Scientist: The target is an HMA domain-containing protein from Verrucomicrobiaceae, with this sequence: MIPGWYRLFLLLLGTLLLQACRSGPTEPEIPYPTGAQVLQADGMRCDRCERDIEATLMRLEGVEWTRAERELGQVAYTGTVRKEDVVIAIRELGYEVTE

The starting nanobody, numbered sequentially along its chain, is: QVQLVESGGGLVQAGGSLRLSCAASGSISDFNTMGWYRQAPGKQRELVAAINSRGNANYADSVKGRFTISRDNAKNTVYLQMNSLKPGDTAVYYCNLQDYPDDAGDDYWGQGTQVTVSS

In silico complex, binder last:
Amino acid sequence: MIPGWYRLFLLLLGTLLLQACRSGPTEPEIPYPTGAQVLQADGMRCDRCERDIEATLMRLEGVEWTRAERELGQVAYTGTVRKEDVVIAIRELGYEVTE
Amino acid sequence: QVQLVESGGGLVQAGGSLRLSCAASGSISDFNTMGWYRQAPGKQRELVAAINSRGNANYADSVKGRFTISRDNAKNTVYLQMNSLKPGDTAVYYCNLQDYPDDAGDDYWGQGTQVTVSS
């Protein structure tokens, strides 16, 4: 006979394992450099989307380094560039920027 | 197709210097960023230094003042001068090229060169 609390424990364990198996990445594969600014950007669906954003940001005055990670919905950059200019550039490409 | 070949790694005593080179071959646009990343055992790969085609460089805080990145656009080659090396700089160093030929970019990685700094 299995006590009732063991059945609840087993169900909770099973649920946690399923969530871990279905979870996507929560952090970038390569950590962002110290001082990187990180924006949330929606609508990236392919590698081209990431490279388009990166190419566009690299044309802005003051951008030193950039990476776009579509699996996280993130755009990271370094440099003296103003945040407003980065946001405008991403939105002009047709992506939504939150915050 | 682009290939990246790193060279210049090796064994050096703490306080010593090494110069890494990475030559890119193939069709590369005039608008790109080249850089160096490193990965020590048990750690994530991290940016060491990057330099874009305009000559703007970015460095990890841990290497500022000790490492200098430079590039020769005519040879599509990036260099990393590493001075005042510390045992904590021990890692495999990877060359990276982000190339932006038109509306899209391509991302290339070298196979890595070992740098070992002994005390």

Colleague: All the structures and outcomes here are computed predictions, with no experimental check.

Scientist: The first variant is A104N, in the binder's CDR3. What happens?

Colleague: The starting design has no reliable pose, so A104 has no contacts to describe. The modelled interaction stays about the same, and the pose is still uncertain. The start remains the working design.

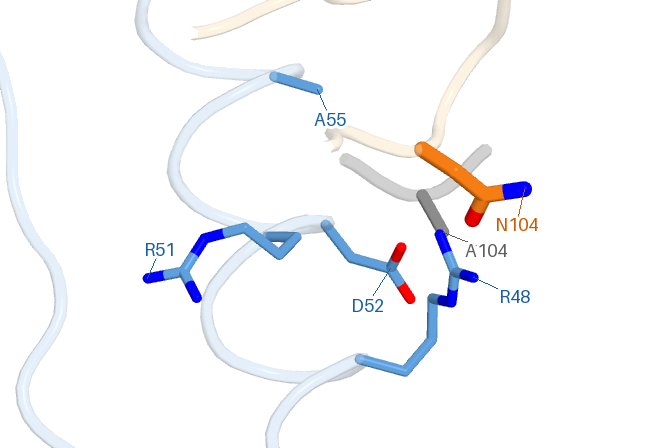
A104N near target R48, R51, D52 and A55, with the old side chain gray, the new one orange and target residues blue. Throughout, dashed lines are the polar contacts of just the one model drawn; some don't hold up in repeat predictions, and the text doesn't count them.

Scientist: What about R54E, reversing a charge in CDR2?

Colleague: R54 has no assignable partner either. The modelled interaction gets weaker, and without a dependable pose on either side, contacts cannot say why.

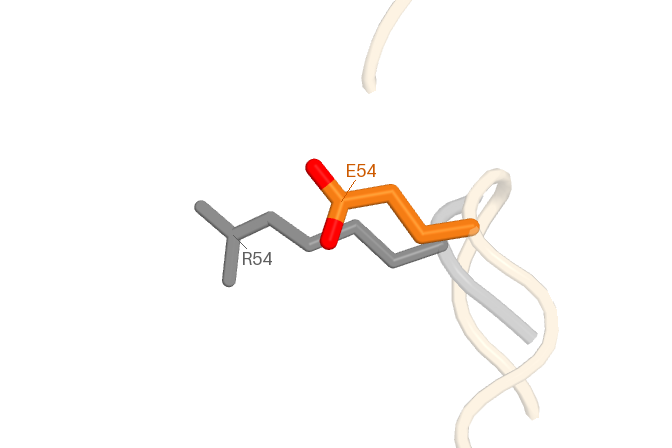
R54E, with the old binder laid onto the new pose and no target residue near enough to draw.

Scientist: And N58L in CDR2 together with Q98R in CDR3?

Colleague: Neither old residue has defined contacts. The modelled interaction gets stronger, and this becomes the working design. A pose emerges in which L58 rests against target P33, W65 and T78, a largely nonpolar patch suited to leucine. R98 forms a salt bridge with target E54, though it also lies against the like-charged R51 and R67. Either mutation, or both, could be responsible.

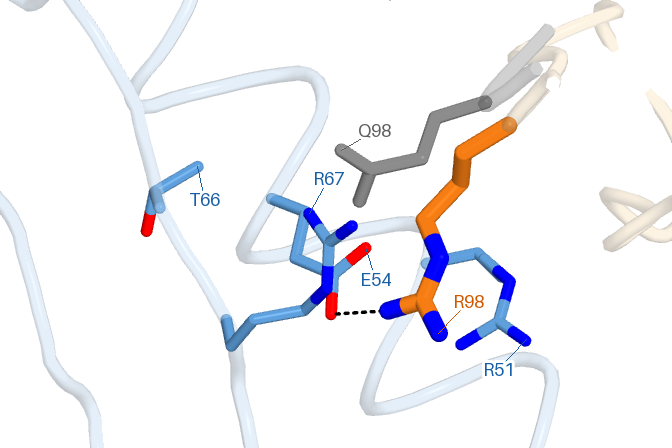
Q98R with target R51, E54, T66 and R67.

Scientist: Next comes N52S in CDR2 with G105A in CDR3.

Colleague: N52 sits against target M58, while G105 only grazes target R51. This pair makes the modelled interaction weaker, and the pose becomes unreliable. Serine may be too short to keep asparagine's contact, but I cannot separate that from the alanine's effect.

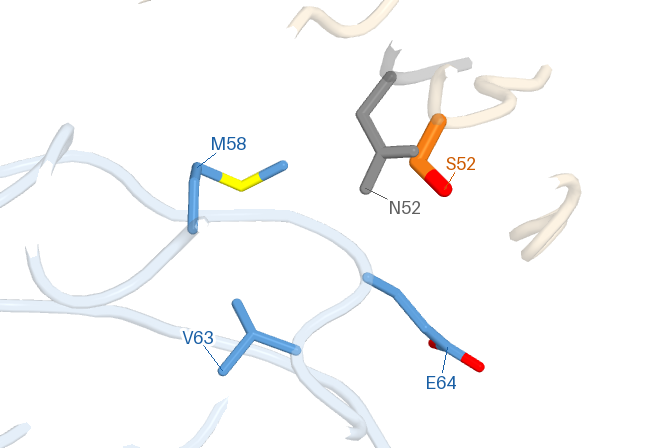
N52S with target M58, V63 and E64.

Scientist: How does F31K in CDR1 fare alongside R54S?

Colleague: F31 lies against target R59, and R54 hydrogen-bonds to the backbone of target M58. The modelled interaction gets much weaker, leaving no trustworthy pose. Lysine would bring a positive charge beside R59, and serine may not reach that backbone. Either could contribute.

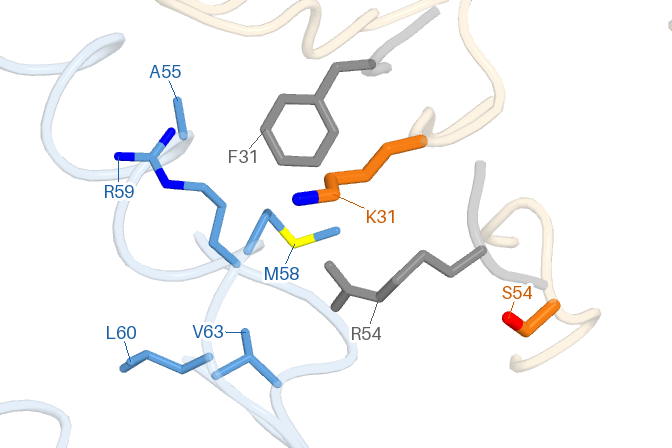
F31K and R54S with target A55, M58, R59, L60 and V63.

Scientist: What does D103I do in CDR3?

Colleague: D103 has no consistent contact with the target. Replacing it leaves the modelled interaction essentially unchanged, so the working design stays. Isoleucine just brushes target R48 and D52, probably burying too little surface to matter, while binder N56 picks up contact with target E64.

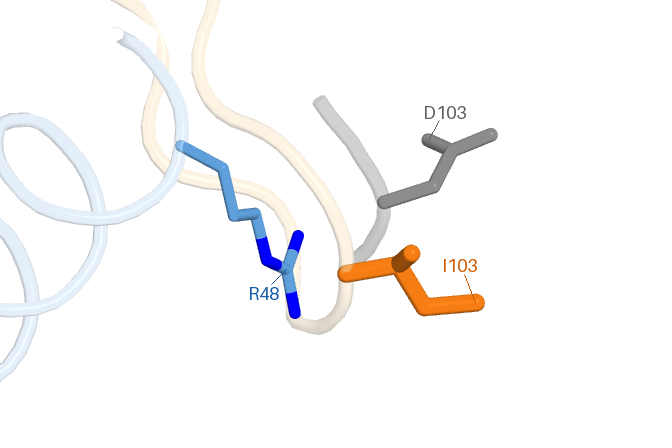
D103I with target R48.

Scientist: Suppose CDR3 takes two leucines, R98L and Y100L.

Colleague: R98 holds the salt bridge to target E54. Y100 hydrogen-bonds to that same glutamate and leans on it and on target R51 and A55. The modelled interaction becomes far weaker, with no dependable pose. Leucine's side chain cannot hydrogen-bond, so E54 loses both partners at once, a plausible cause.

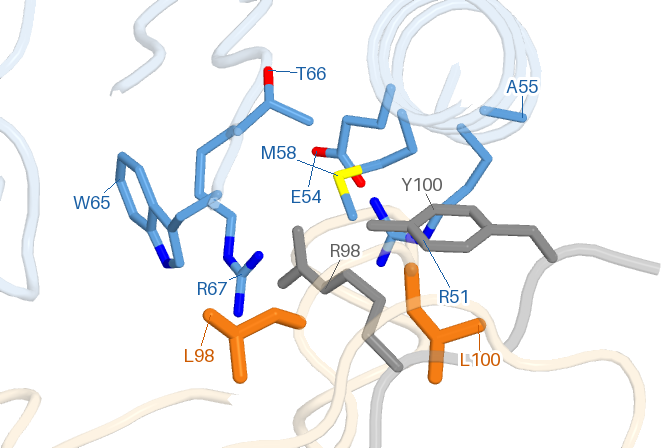
Y100L and R98L, with the variant laid onto the earlier design's pose, beside target R51, E54, A55, M58, W65, T66 and R67.

Scientist: What about T33I in CDR1 with G105Y?

Colleague: T33 hardly reaches target M58, and G105 has just its glancing contact with target R51. Here the modelled interaction gets much stronger, giving a new working design. I33 nestles against target M58 and W65, and Y105 covers target R51 and E54 while its backbone hydrogen-bonds to R51.

Elsewhere, binder N52 bonds to the backbone of target E64, N56 settles against E64, and the backbone of D102 bonds to target R59. Binder R98 is also no longer close to the charge of R51. Both larger side chains seem to fill underused space, though their shares are unknown.

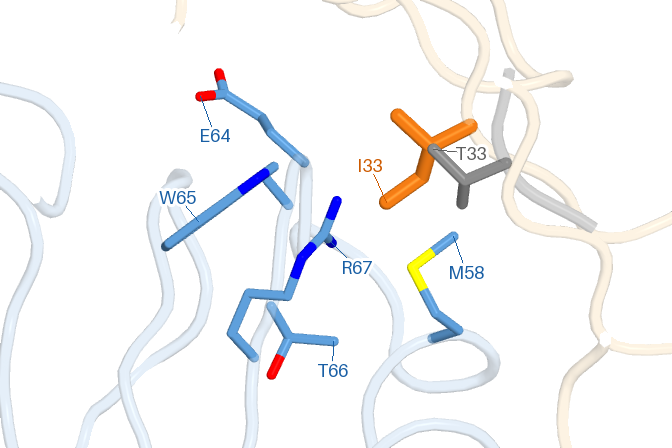
T33I with target M58, E64, W65, T66 and R67.

Scientist: Does A104V change anything?

Colleague: A104 now rests on target R51. With valine, the modelled interaction is about as strong as before, and the mutation is not kept. It touches the same arginine, so extra nonpolar bulk apparently adds little.

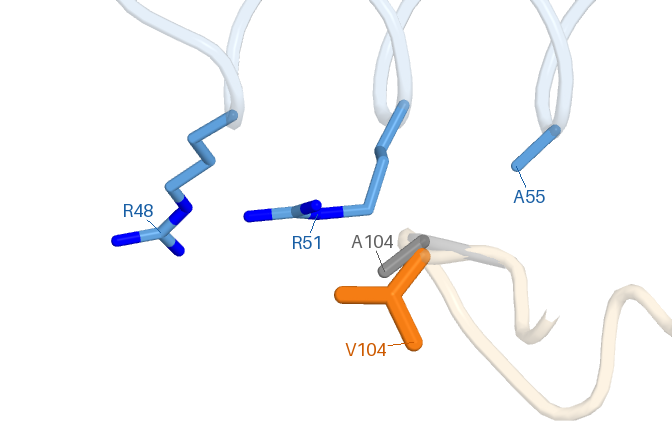
A104V with target R48, R51 and A55.

Scientist: And I33A combined with N52K?

Colleague: I33 contacts target M58 and W65, and N52 hydrogen-bonds to the backbone of target V63 and E64. The result is a weaker modelled interaction. Alanine scarcely reaches M58 and loses W65. Lysine bonds to the backbone of M58 and V63, while binder R54 loses its bonds to those residues and the backbone of Y100 loses target R59. New contacts from binder F31 and Y37 do not appear to compensate. Lost nonpolar packing and rearranged hydrogen bonds may both matter.

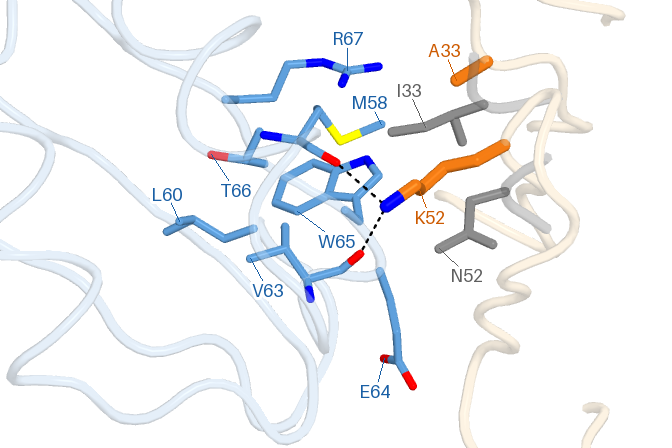
N52K and I33A with target M58, L60, V63, E64, W65, T66 and R67.

Scientist: How about F31I with L58A?

Colleague: F31 rests on target R59, and L58 spans target P33, W65 and T78. The modelled interaction weakens. I31 keeps R59 and adds target M58, but A58 retains only P33. The binder's framework also shifts, gaining contacts at target P31 and T34 and losing one at I30, while binder N52 and R54 each lose a hydrogen bond. I suspect the uncovered W65 patch, though this pair alone cannot establish that.

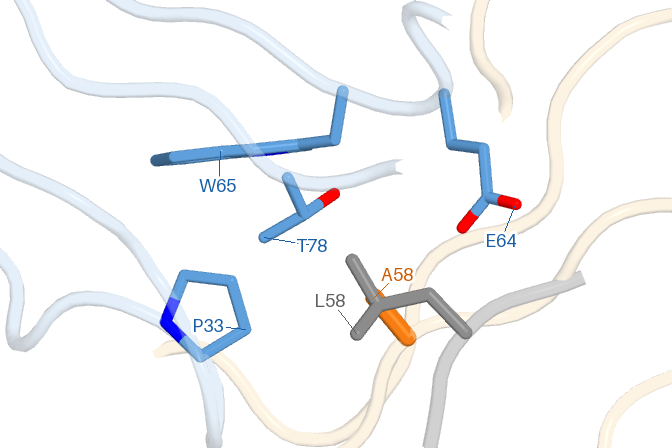
L58A with target P33, E64, W65 and T78.

Scientist: What if D103G removes that side chain entirely?

Colleague: In the working design, D103 is near target D52, another negative charge. The modelled interaction holds roughly steady, and the aspartate stays. Glycine skims target R51, D52 and A55, while binder D102 loses its bond to R59 and A104 its contact with R51. Any relief from repulsion may be offset by a looser loop.

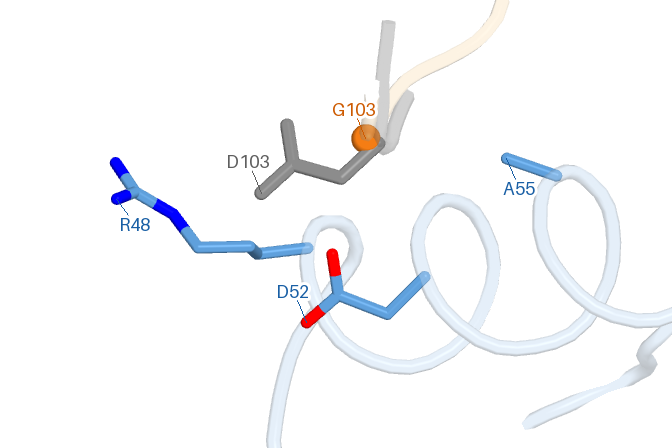
D103G with target R48, D52 and A55.

Scientist: What happens with Y100M?

Colleague: Y100 lies across E54, A55 and M58 on the target's helix, hydrogen-bonding to E54 and, through its backbone, to R59. Methionine makes the modelled interaction much weaker, and no pose can be trusted. This single mutation shows that the tyrosine matters, probably because it combines a broad, rigid ring with a hydroxyl for the glutamate.

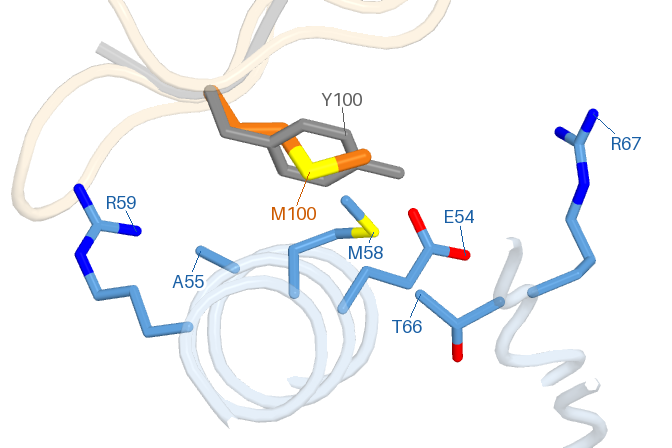
Y100M with target E54, A55, M58, R59, T66 and R67.

Scientist: And A104N again, on the current working design?

Colleague: A104 is touching target R51. This time the modelled interaction gets stronger, and the mutation joins the working design. Asparagine keeps the contact and adds a hydrogen bond to R51, which valine's side chain cannot offer. Its lack of effect at the start suggests that it helps only once the loop is held in place.

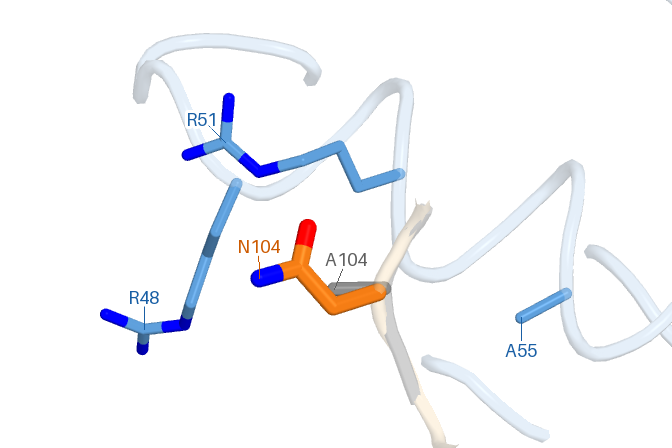
A104N with target R48, R51 and A55.

Scientist: What does F31I do by itself?

Colleague: F31 still lies against target R59. There is no real change in the modelled interaction, so phenylalanine stays. Isoleucine contacts both target M58 and R59 and seems an adequate substitute. That points to L58A as the likelier liability in the earlier pair.

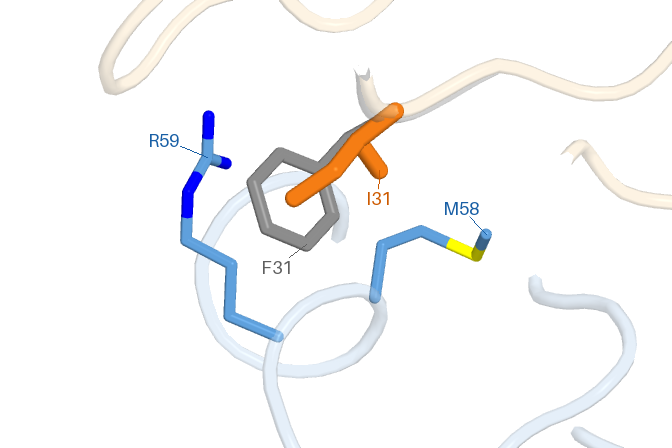
F31I with target M58 and R59.

Scientist: Now R98G, also alone.

Colleague: R98 pairs with target E54 and rests against target R67 despite their like charges. Without it the modelled interaction is far weaker, and the pose is no longer reliable. The salt bridge and packing seem to outweigh any repulsion, although glycine could also unsettle the base of CDR3.

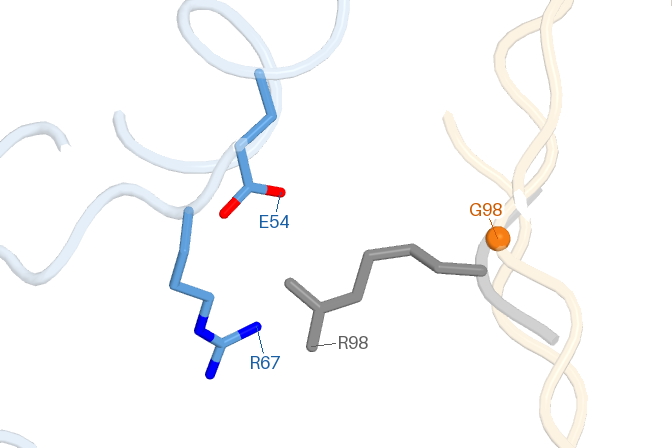
R98G with target E54 and R67.

Scientist: How does R54S fare with D103Y?

Colleague: R54 hydrogen-bonds to the backbone of target M58 and V63, and D103 sits near target D52. The modelled interaction comes out about level, and neither mutation is kept. Serine has no lasting contact, tyrosine only brushes target R51, D52, A55 and T56, and binder N52 loses its bond to E64. R54's bonds look dispensable here, unless the tyrosine masks their loss. That casts suspicion on F31K earlier, though the background was different.

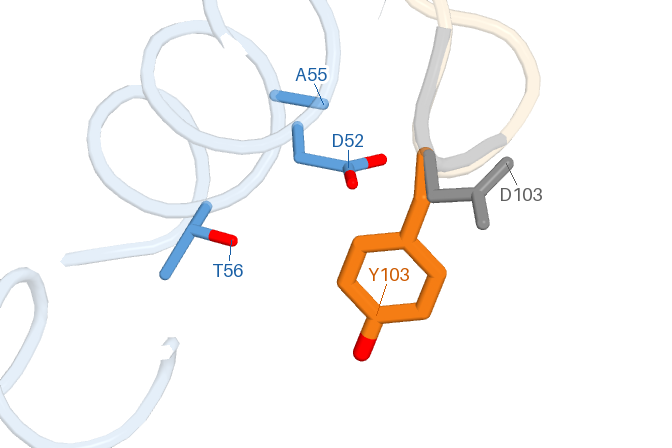
D103Y with target D52, A55 and T56.

Scientist: What about R98Y with D102S, both in CDR3?

Colleague: R98 has its salt bridge to target E54, and the backbone of D102 bonds to target R59. The modelled interaction gets much weaker. Y98 still hydrogen-bonds to E54 and touches R67, but has no charge to pair with the glutamate. S102 merely grazes target R51. Binder L58 and Y100 gain contacts along the target's strand, while framework residues Y37, Q44 and R45 lose their holds on target R67, E29 and I30, respectively. A need for positive charge fits the other replacements of R98, but D102S may share the blame.

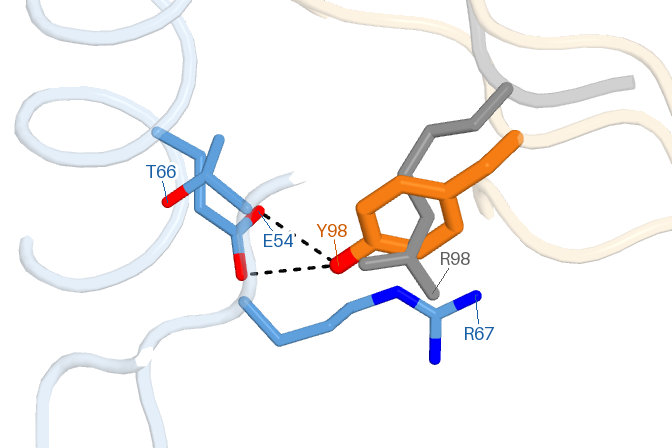
R98Y with target E54, T66 and R67.

Scientist: And Y100L with its neighbor P101Q?

Colleague: Y100 covers the target's helix and bonds to E54 and R59, whereas P101 hardly touches R59. The modelled interaction ends up weaker. Leucine still covers E54, A55 and M58 but makes neither hydrogen bond, and glutamine remains marginal. Binder F31 and N52 gain helix contacts, while I33 loses target W65, Y37 its bond to R67 and D102 its bond to R59. Nonpolar packing alone seems insufficient at position 100, though the contacts don't explain why this pair suffers less than Y100M.

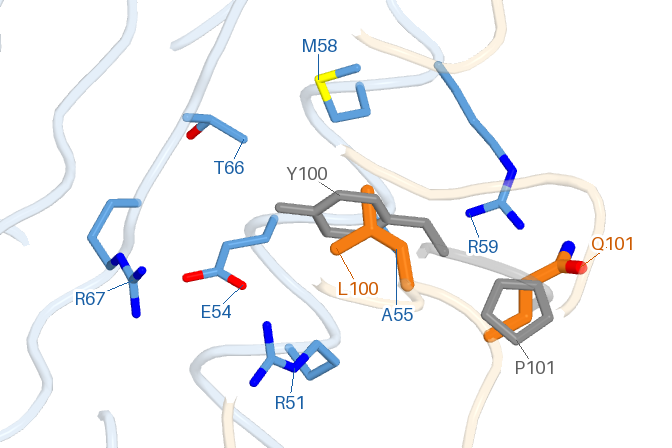
Y100L and P101Q with target R51, E54, A55, M58, R59, T66 and R67.

Scientist: Which design is best overall?

Colleague: The one carrying T33I, N58L, Q98R, A104N and G105Y. Its modelled interaction is much stronger than the start's, although confidence in the interface is only moderate. Its sequence is: QVQLVESGGGLVQAGGSLRLSCAASGSISDFNIMGWYRQAPGKQRELVAAINSRGNALYADSVKGRFTISRDNAKNTVYLQMNSLKPGDTAVYYCNLRDYPDDNYDDYWGQGTQVTVSS

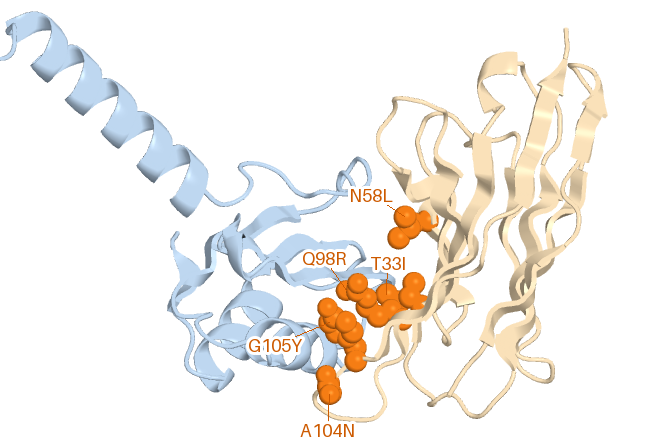
The whole final complex, with the target pale blue, the binder pale orange and side chains that differ from the start as orange spheres.

Scientist: So what does this target want from a binder?

Colleague: The predictions favor two partners for target E54: a positively charged arginine at binder position 98, and a tyrosine at 100 that also covers the helix. Single mutations support these most clearly, along with asparagine at 104 for hydrogen bonding to target R51.

They also favor substantial nonpolar side chains around target W65, with isoleucine at 33 reaching M58 and leucine at 58 reaching P33, plus tyrosine at 105 over R51 and E54. That evidence comes from paired mutations, as does the preference for N52, which bonds to the target's backbone. The binder's framework adds contacts along the target's loop from E29 to T34.

Binder position 31 accepts phenylalanine or isoleucine, and 103 tolerates varied side chains. The predictions argue against removing the charge at 98, replacing Y100 with a purely nonpolar residue or shrinking 33 and 58, and more tentatively against lysine at 31 or glutamate at 54.